Side-chain swaps in a nanobody designed against a monooxygenase

The target is a monooxygenase from unclassified Paracoccaceae, possibly a single domain of it: MKKHFMCTHAFFDDDAKQAFEDASIGMTDRQIFEMMKGEKAEMLGHWRGNDDFFFCHWYAEDEDAIIDHLDKVGFNTLMNTLPNEMPIYMAHDKITDKTAEDMVKEN

The starting nanobody, numbered sequentially along its chain, is: QVQLVESGGGLVQAGDSLRLSCAASGRTDSIFVLGWFRQAPGKERERVASIFWDDDEADYADSVKGRFTISRDNAKRTLYLQMNTLKPEDTAVYYCAANDGRFRIYWGQGTQVTVSS

This is the structural model for those sequences.
């Protein structure tokens, strides 16, 4: 059963940040989401500003499934990742009519 | 370790057509996405078109939709860009690029396309 995670990604240094930005130049969101799609873990959201950290929403079996996929795509050479399980997930484009209590009980 | 070499650039008149080619060599079995980019003098490099290695699904910049067509021949390890109805604003150095499934990008050396009015 897959669960929702918020992952915080922190670049090791400015060189790692630049390498990430260079490798992602010109990739569309479709291409990025296809790269981040695996059997046990898939990325559902990506939020990145100008700082040395950013956030991704993952839907995965567990934290190890996320870290394994990130290793496969090369993230772990550029950044540390801290997954946090989020048993309460609500998104405006994904209305479920469930309460937060309902969501906690399902996990 | 993917090497990319572009060819087919040149000087043409507005309204003409050109076809660019990009030969890929090395570890081409790792390629996830192939693309064409361009950079005009004093401007940032921009994506023109891209295509999945294993799928015919392609994406185009709005400025080239309906005029340019990206295609590939995996057996020949070659990426193409058919450029029709060229305009002076298409003048740029065109680069072939490959993204692998490990978040790495490889660039060709570029080929100049100049469209005179």
């Amino acid at each position: 059963m897959k669960k929702h995670f918020m992952c915080t990604h922190a670049f090791f240094d400015d060189d790692a940040k630049q390498a990430f930005e260079d490798a992602s130049i010109g990739m569309t969101d479709r291409q990025i989401f296809e790269m981040m799609k695996g059997e046990k873990a898939e990325m559902l959201g990506h939020w990145r500003g100008n700082d040395d950290f950013f956030f991704c929403h993952w839907y995965a079996e567990d934290e190890d499934a996320i870290i394994d996929h990130l290793d496969k795509v090369g993230f772990n050479t550029l950044m540390n990742t801290l997954p946090n399980e989020m048993p309460i997930y609500m998104a405006h484009d994904k209305i479920t009519d469930k309460t937060a209590e309902d969501m906690v009980k399902e996990n | 370790q993917v090497q990319l070499v572009e060819s087919g650039g040149g000087l043409v008149q507005a309204g003409d057509s050109l076809r660019l080619s990009c030969a890929a060599s090395g570890r081409t079995d790792s390629i996830f996405v192939l693309g064409w980019f361009r950079q005009a003098p004093g401007k940032e490099r921009e994506r023109v078109a891209s295509i999945f290695w294993d799928d015919d699904e392609a994406d185009y910049a709005d400025s080239v939709k309906g005029r340019f067509t990206i295609s590939r021949d995996n057996a020949k390890r070659t990426l193409y860009l058919q450029m029709n109805t060229l305009k002076p604003e298409d003048t740029a150095v065109y680069y072939c690029a490959a993204n692998d499934g490990r978040f790495r990008i490889y660039w060709g050396q570029g080929t100049q396309v100049t469209v005179s009015s």

All structures and binding changes described here are computer predictions, not laboratory measurements.

The first mutant, Phe32Leu, alters a CDR1 ring that rests against the target's helical Glu34 and Met35. Predicted affinity falls. The mutant cannot be placed reliably on the target, but the smaller leucine may cover this surface less well.

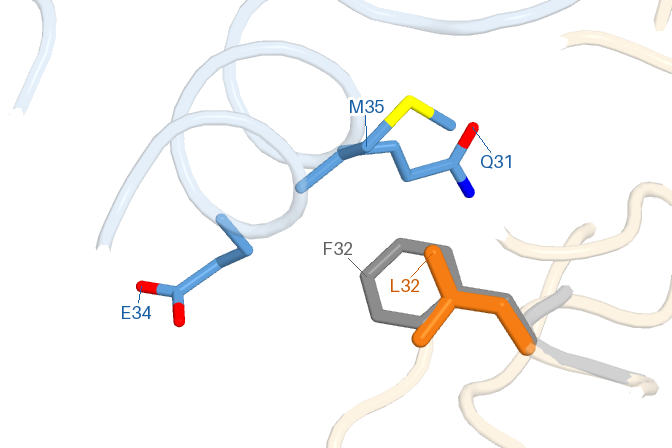
Phe32Leu beside target Gln31, Glu34 and Met35, with the old side chain gray, the new one orange and target residues blue. Dashes in these pictures mark polar contacts in a single prediction; some don't hold up in repeat predictions, and the text doesn't count them.

Phe32Trp enlarges the same ring over target Glu34 and Met35. This is a poorer predicted binder, with an uncertain binding mode. Since smaller and larger residues both lose ground, the site probably suits phenylalanine's particular shape.

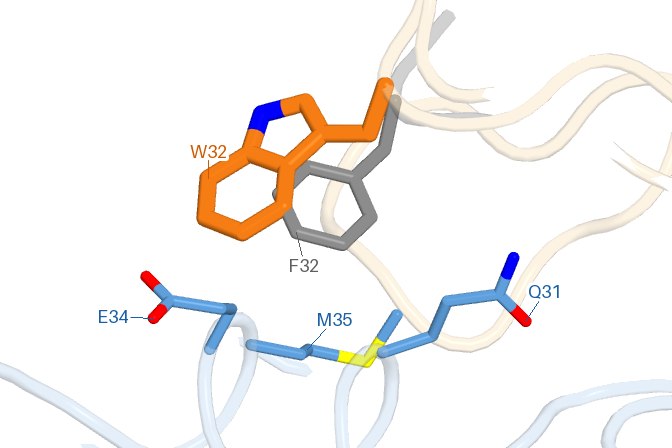
Phe32Trp beside target Gln31, Glu34 and Met35.

Phe32Trp+Asp100Met repeats that swap and adds one in CDR3, where the aspartate only grazes target Met35. Predicted binding is sharply reduced, and no dependable pose emerges. The drop exceeds that of Phe32Trp alone, suggesting that methionine adds a penalty, at least alongside tryptophan.

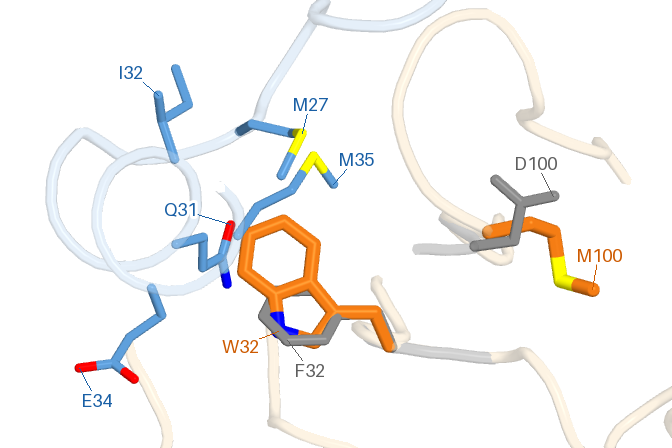
Phe32Trp+Asp100Met laid onto the earlier design's pose, near target Met27, Gln31, Glu34 and Met35.

Asn99Ile+Ile105Val changes CDR3 in two places. Asn99 hydrogen-bonds to the backbone of target Ala23 and touches Met27, while Ile105 leans on Ala23. The mutant badly underperforms in silico. Its placement is unresolved; isoleucine cannot make the side-chain hydrogen bond and valine has less reach, so either swap could be responsible.

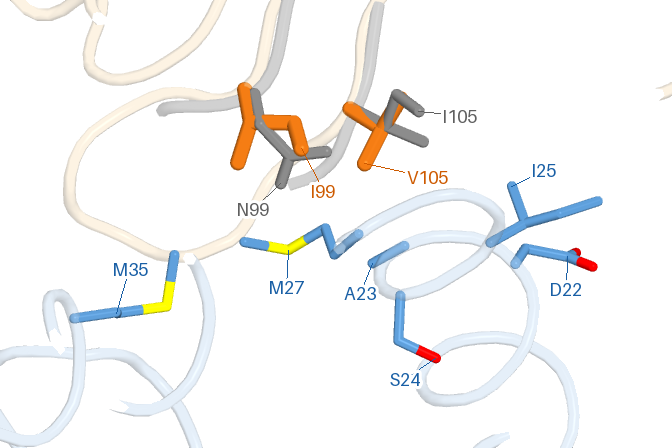
Asn99Ile+Ile105Val laid onto the earlier design's pose, near target Ala23, Ile25 and Met27.

Phe52Trp+Asn99Ile replaces a CDR2 ring lying against target Arg30, Gln31 and Glu34, along with the asparagine bonded to target Ala23. Predicted affinity falls steeply, and the complex is again poorly defined. Both mutants carrying Ile99 fare badly, which casts suspicion on it, but neither tests it alone.

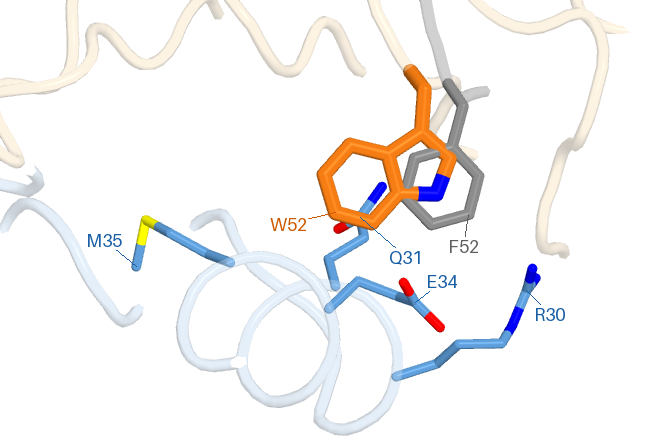
The Phe52Trp swap beside target Arg30, Gln31 and Glu34.

Phe103Thr targets a CDR3 ring nestled among the target's Phe20, Ala23, Ser24, Met35 and Phe75. The result is a much poorer predicted binder with no trustworthy pose. A short, polar threonine presumably leaves this largely hydrophobic pocket unfilled.

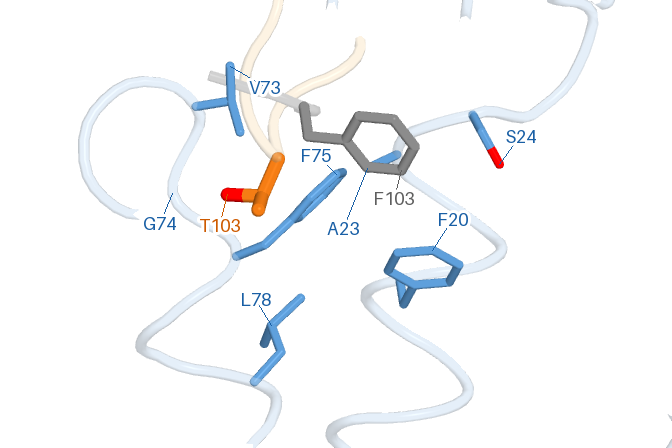
Phe103Thr among target Phe20, Ala23, Ser24 and Phe75.

Asp59Asn neutralizes a CDR2 residue that contacts Thr28 in a target loop. Predicted binding is improved, and this mutant replaces the starting design as the current lead. Asparagine touches Thr28 just as aspartate did, so the contacts do not explain the gain. Shedding a negative charge may help against this acid-rich target.

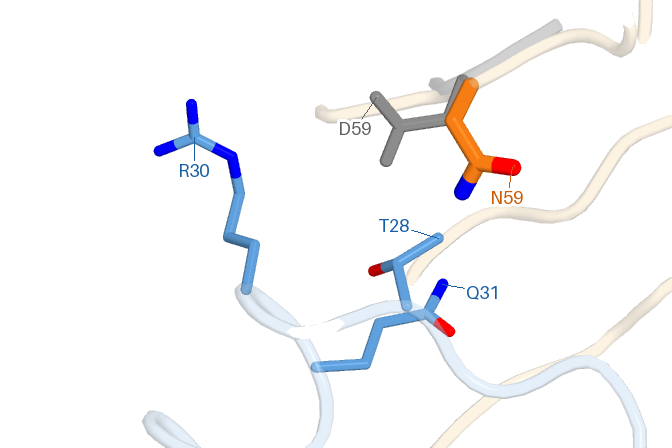
Asp59Asn beside target Thr28, Arg30 and Gln31.

Asn99His revisits the CDR3 residue that bonds to the target's Ala23 backbone and touches Met27. Predicted affinity rises markedly, and His99 joins Asn59 in the current lead. Histidine keeps those contacts and also hydrogen-bonds to the backbone of target Ile25. Its polar ring seems well placed to reach exposed backbone where the helix gives way to a loop, bonding that the isoleucine tried earlier could not offer.

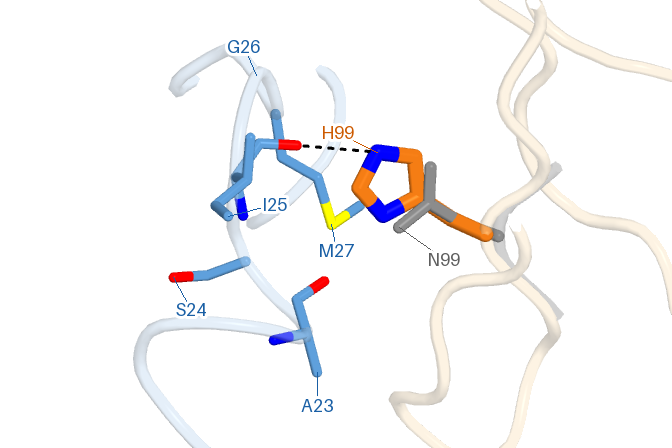
Asn99His beside the target stretch from Ala23 to Met27.

Glu57Tyr replaces a CDR2 glutamate that lies against target Arg30 and forms a salt bridge with it. Predicted binding is essentially unchanged, so Glu57 stays. Tyrosine still lies along Arg30 and hydrogen-bonds to it, apparently making up for the lost charge pair.

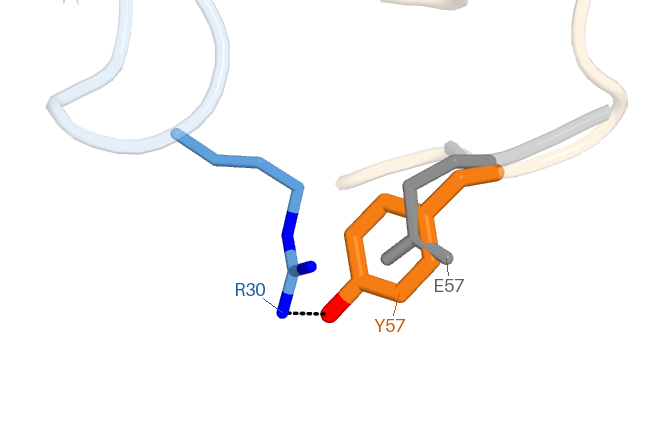
Glu57Tyr beside target Arg30.

Phe52His puts a smaller, polar ring at the position that covers target Arg30, Gln31 and Glu34. It underperforms the current lead by a wide margin in silico. No reliable arrangement is found, and a plausible reading is that this site needs a broad nonpolar face.

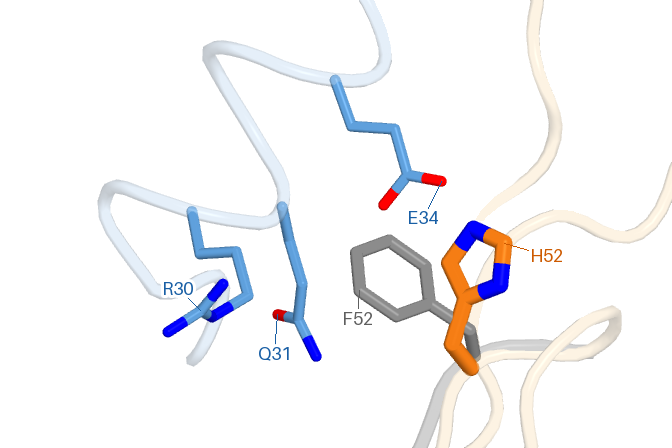
Phe52His beside target Arg30, Gln31 and Glu34.

Arg102Lys swaps a CDR3 arginine that, in the current lead, hydrogen-bonds to the backbone of target Asp71 and Lys72. Predicted affinity holds about level, and arginine is retained. Lysine keeps the bond to Lys72 but not to Asp71. Either long, positive side chain seems able to serve the backbone carbonyls near this helix end.

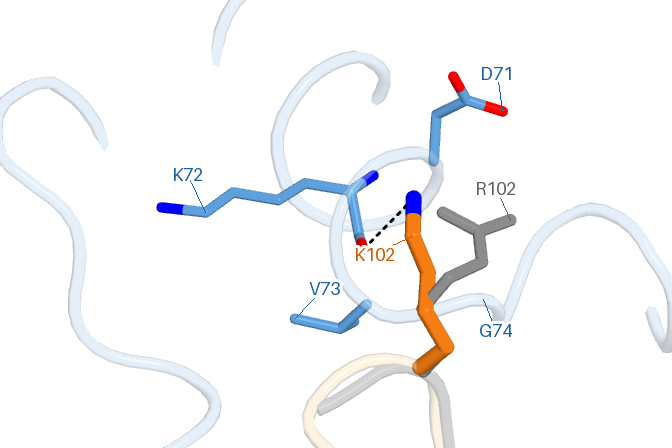
Arg102Lys beside target Asp71, Lys72, Val73 and Gly74.

Glu57Gly+Asn59Asp removes the side chain paired with target Arg30 and restores the starting residue against target Thr28. Predicted binding is reduced. Gly57 makes no lasting contact, while Asp59 still touches Thr28. Because the reversion undoes an earlier gain, the cost of losing the salt bridge cannot be separated out.

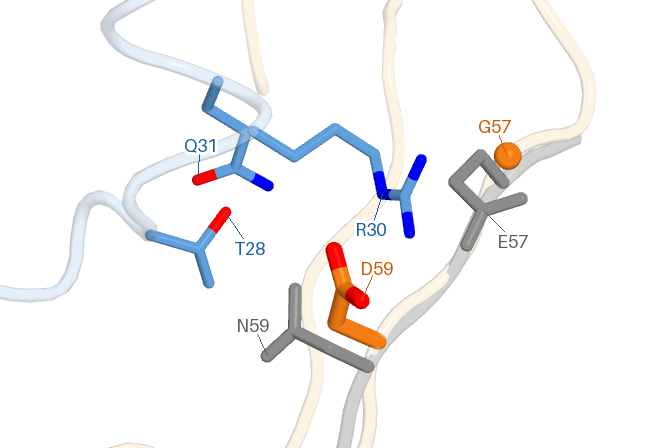
Glu57Gly+Asn59Asp beside target Thr28, Arg30 and Gln31.

Phe52Ile trades the ring over target Arg30, Gln31 and Glu34 for a branched aliphatic group. The mutant is a poorer predicted binder. Isoleucine holds on to Gln31 alone, suggesting that hydrophobicity without the ring's breadth is insufficient.

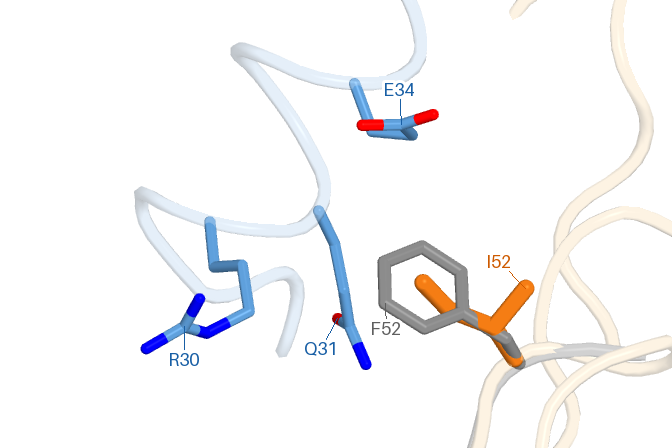
Phe52Ile beside target Arg30, Gln31 and Glu34.

Phe52Leu places a differently branched group against the same target residues. Here predicted affinity falls sharply. Leucine merely brushes Gln31 and Glu34. Its larger penalty may reflect failure to keep even the firm Gln31 contact that isoleucine manages.

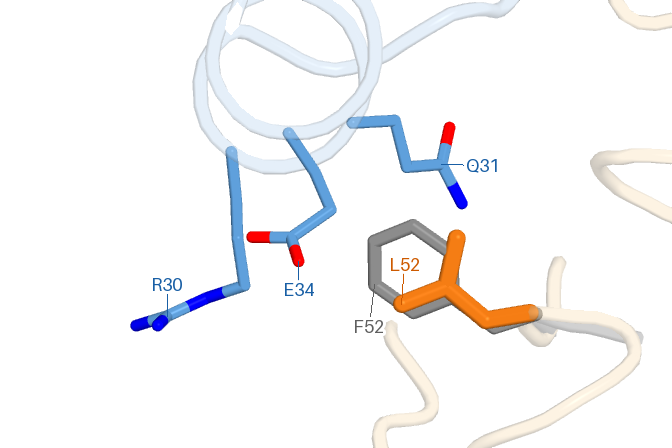
Phe52Leu beside target Arg30, Gln31 and Glu34.

Asn59Arg+Arg102Glu adds a positive charge at the contact with target Thr28 and reverses the charge that meets the target's Asp71 and Lys72 backbone. Predicted binding is greatly reduced, and the pose becomes uncertain. Glutamate cannot donate hydrogen bonds to carbonyls as arginine and lysine do, and Arg59 might repel target Arg30. Neither effect is isolated.

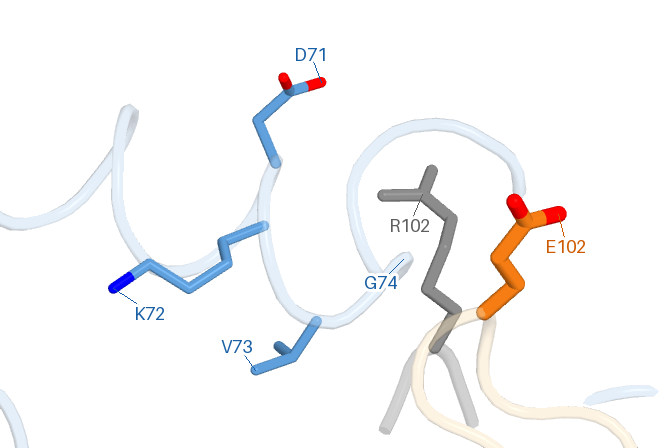
The Arg102Glu swap laid onto the earlier design's pose, near target Asp71, Lys72, Val73 and Gly74.

Phe52Asn substitutes a small amide for the ring spanning target Arg30, Gln31 and Glu34. It is a far poorer predicted binder, even though asparagine hydrogen-bonds to Gln31 and Glu34. Elsewhere, binder Phe32 gains contact with target Gln31, but binder Glu57 no longer lies against target Arg30, and binder Asp55 comes near the like-charged target Glu34. The new bonds apparently cannot compensate for the missing ring and these shifts.

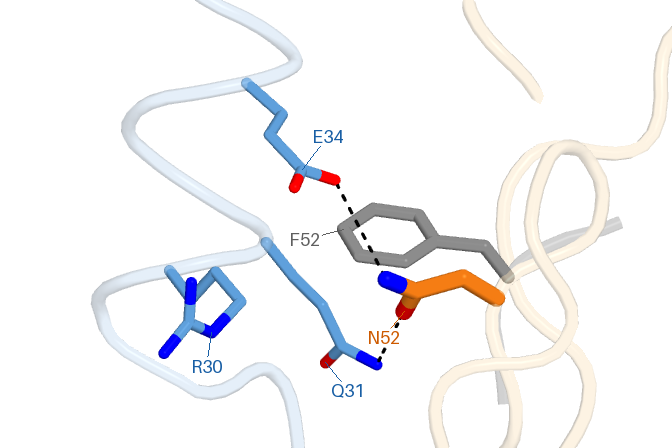
Phe52Asn beside target Arg30, Gln31 and Glu34.

Asp100Thr+Ile105Leu changes the CDR3 residues that skim target Met35 and rest on target Ala23, respectively. This mutant outperforms in silico and becomes the current lead, keeping Asn59 and His99. Thr100 still only skims Met35, whereas Leu105 contacts both Ala23 and Ile25. Wider hydrophobic contact and the removal of an acidic charge are both plausible causes, and the paired swaps do not distinguish them.

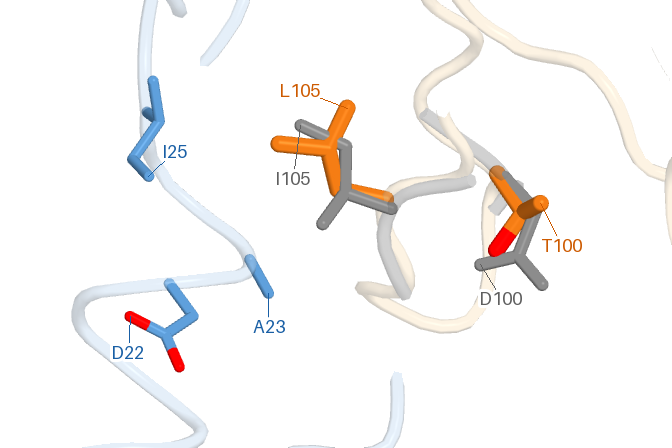
Asp100Thr+Ile105Leu beside target Asp22, Ala23 and Ile25.

Ser30Asp charges a CDR1 position that has no persistent contact with the target. Predicted binding is about the same, and the swap is not kept. Aspartate also stays clear of the target, which probably explains the tolerance. Binder Phe103 gains a main-chain hydrogen bond to the backbone of target Val73, while binder Asn59 loses touch with target Thr28.

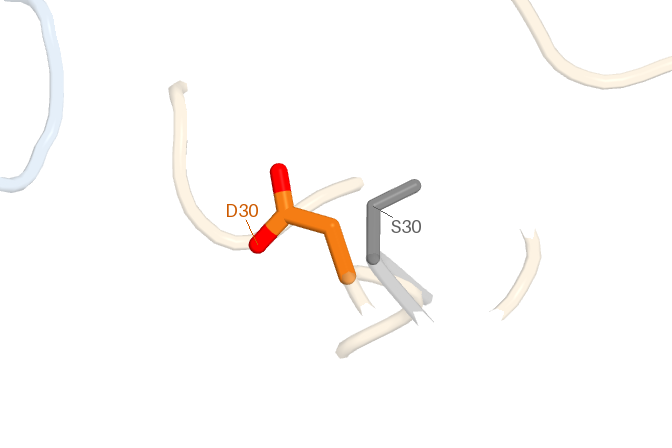
Ser30Asp, with no target residue close enough to be drawn.

Arg104Gln neutralizes a CDR3 residue in marginal contact with target Ala23. Predicted affinity shows no clear change, leaving the current lead in place. Glutamine is just as peripheral, so this side chain likely contributes little. Binder Asn59 again slips off target Thr28 without evident cost.

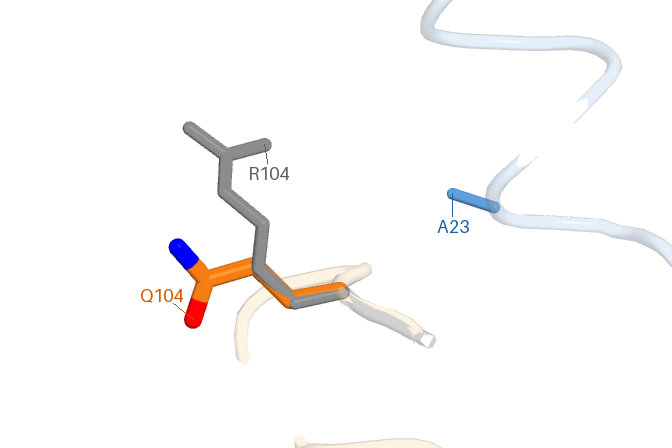
Arg104Gln beside target Ala23.

The best design overall carries Asp59Asn+Asn99His+Asp100Thr+Ile105Leu. It is a far better predicted binder than the starting nanobody, and its interface is modelled with confidence. Its sequence is: QVQLVESGGGLVQAGDSLRLSCAASGRTDSIFVLGWFRQAPGKERERVASIFWDDDEANYADSVKGRFTISRDNAKRTLYLQMNTLKPEDTAVYYCAAHTGRFRLYWGQGTQVTVSS

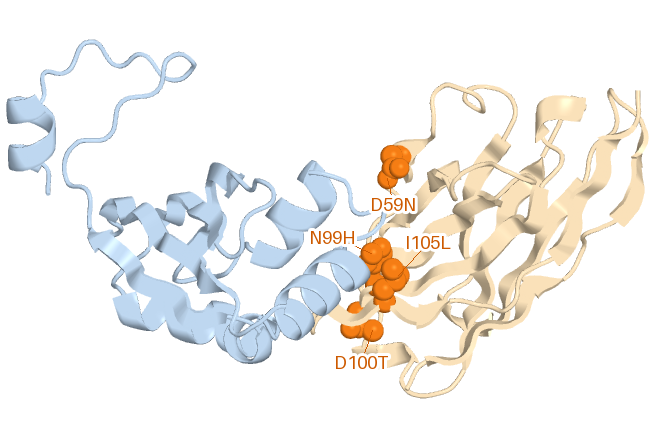
The final complex, with the target pale blue, the binder pale orange and side chains that differ from the start as orange spheres.

Against this target, the predictions favor phenylalanine at binder positions 32, 52 and 103. Phe103 fills the pocket around target Phe20, Met35 and Phe75, Phe52 spans target Arg30, Gln31 and Glu34, and Phe32 covers target Met27, Glu34 and Met35. Position 99 does best with histidine, which bonds to the target's Ala23 and Ile25 backbone. Binder Val33 and Ser50 against target Gln31, and framework Phe37 and Trp107 against the target loop around Ile25, also contribute contacts but are untested.

Around this core, the predictions favor asparagine over aspartate at binder position 59, and Leu105 together with Thr100. Position 57 accepts glutamate or tyrosine as a partner for target Arg30, position 102 accepts arginine or lysine for the target's Lys72 backbone, and positions 30 and 104 tolerate the swaps tried. The changes to avoid are smaller or more polar replacements for the three key rings and tryptophan at position 32. Ile99 and Glu102 also look unfavorable, although both appear only in combination with other swaps.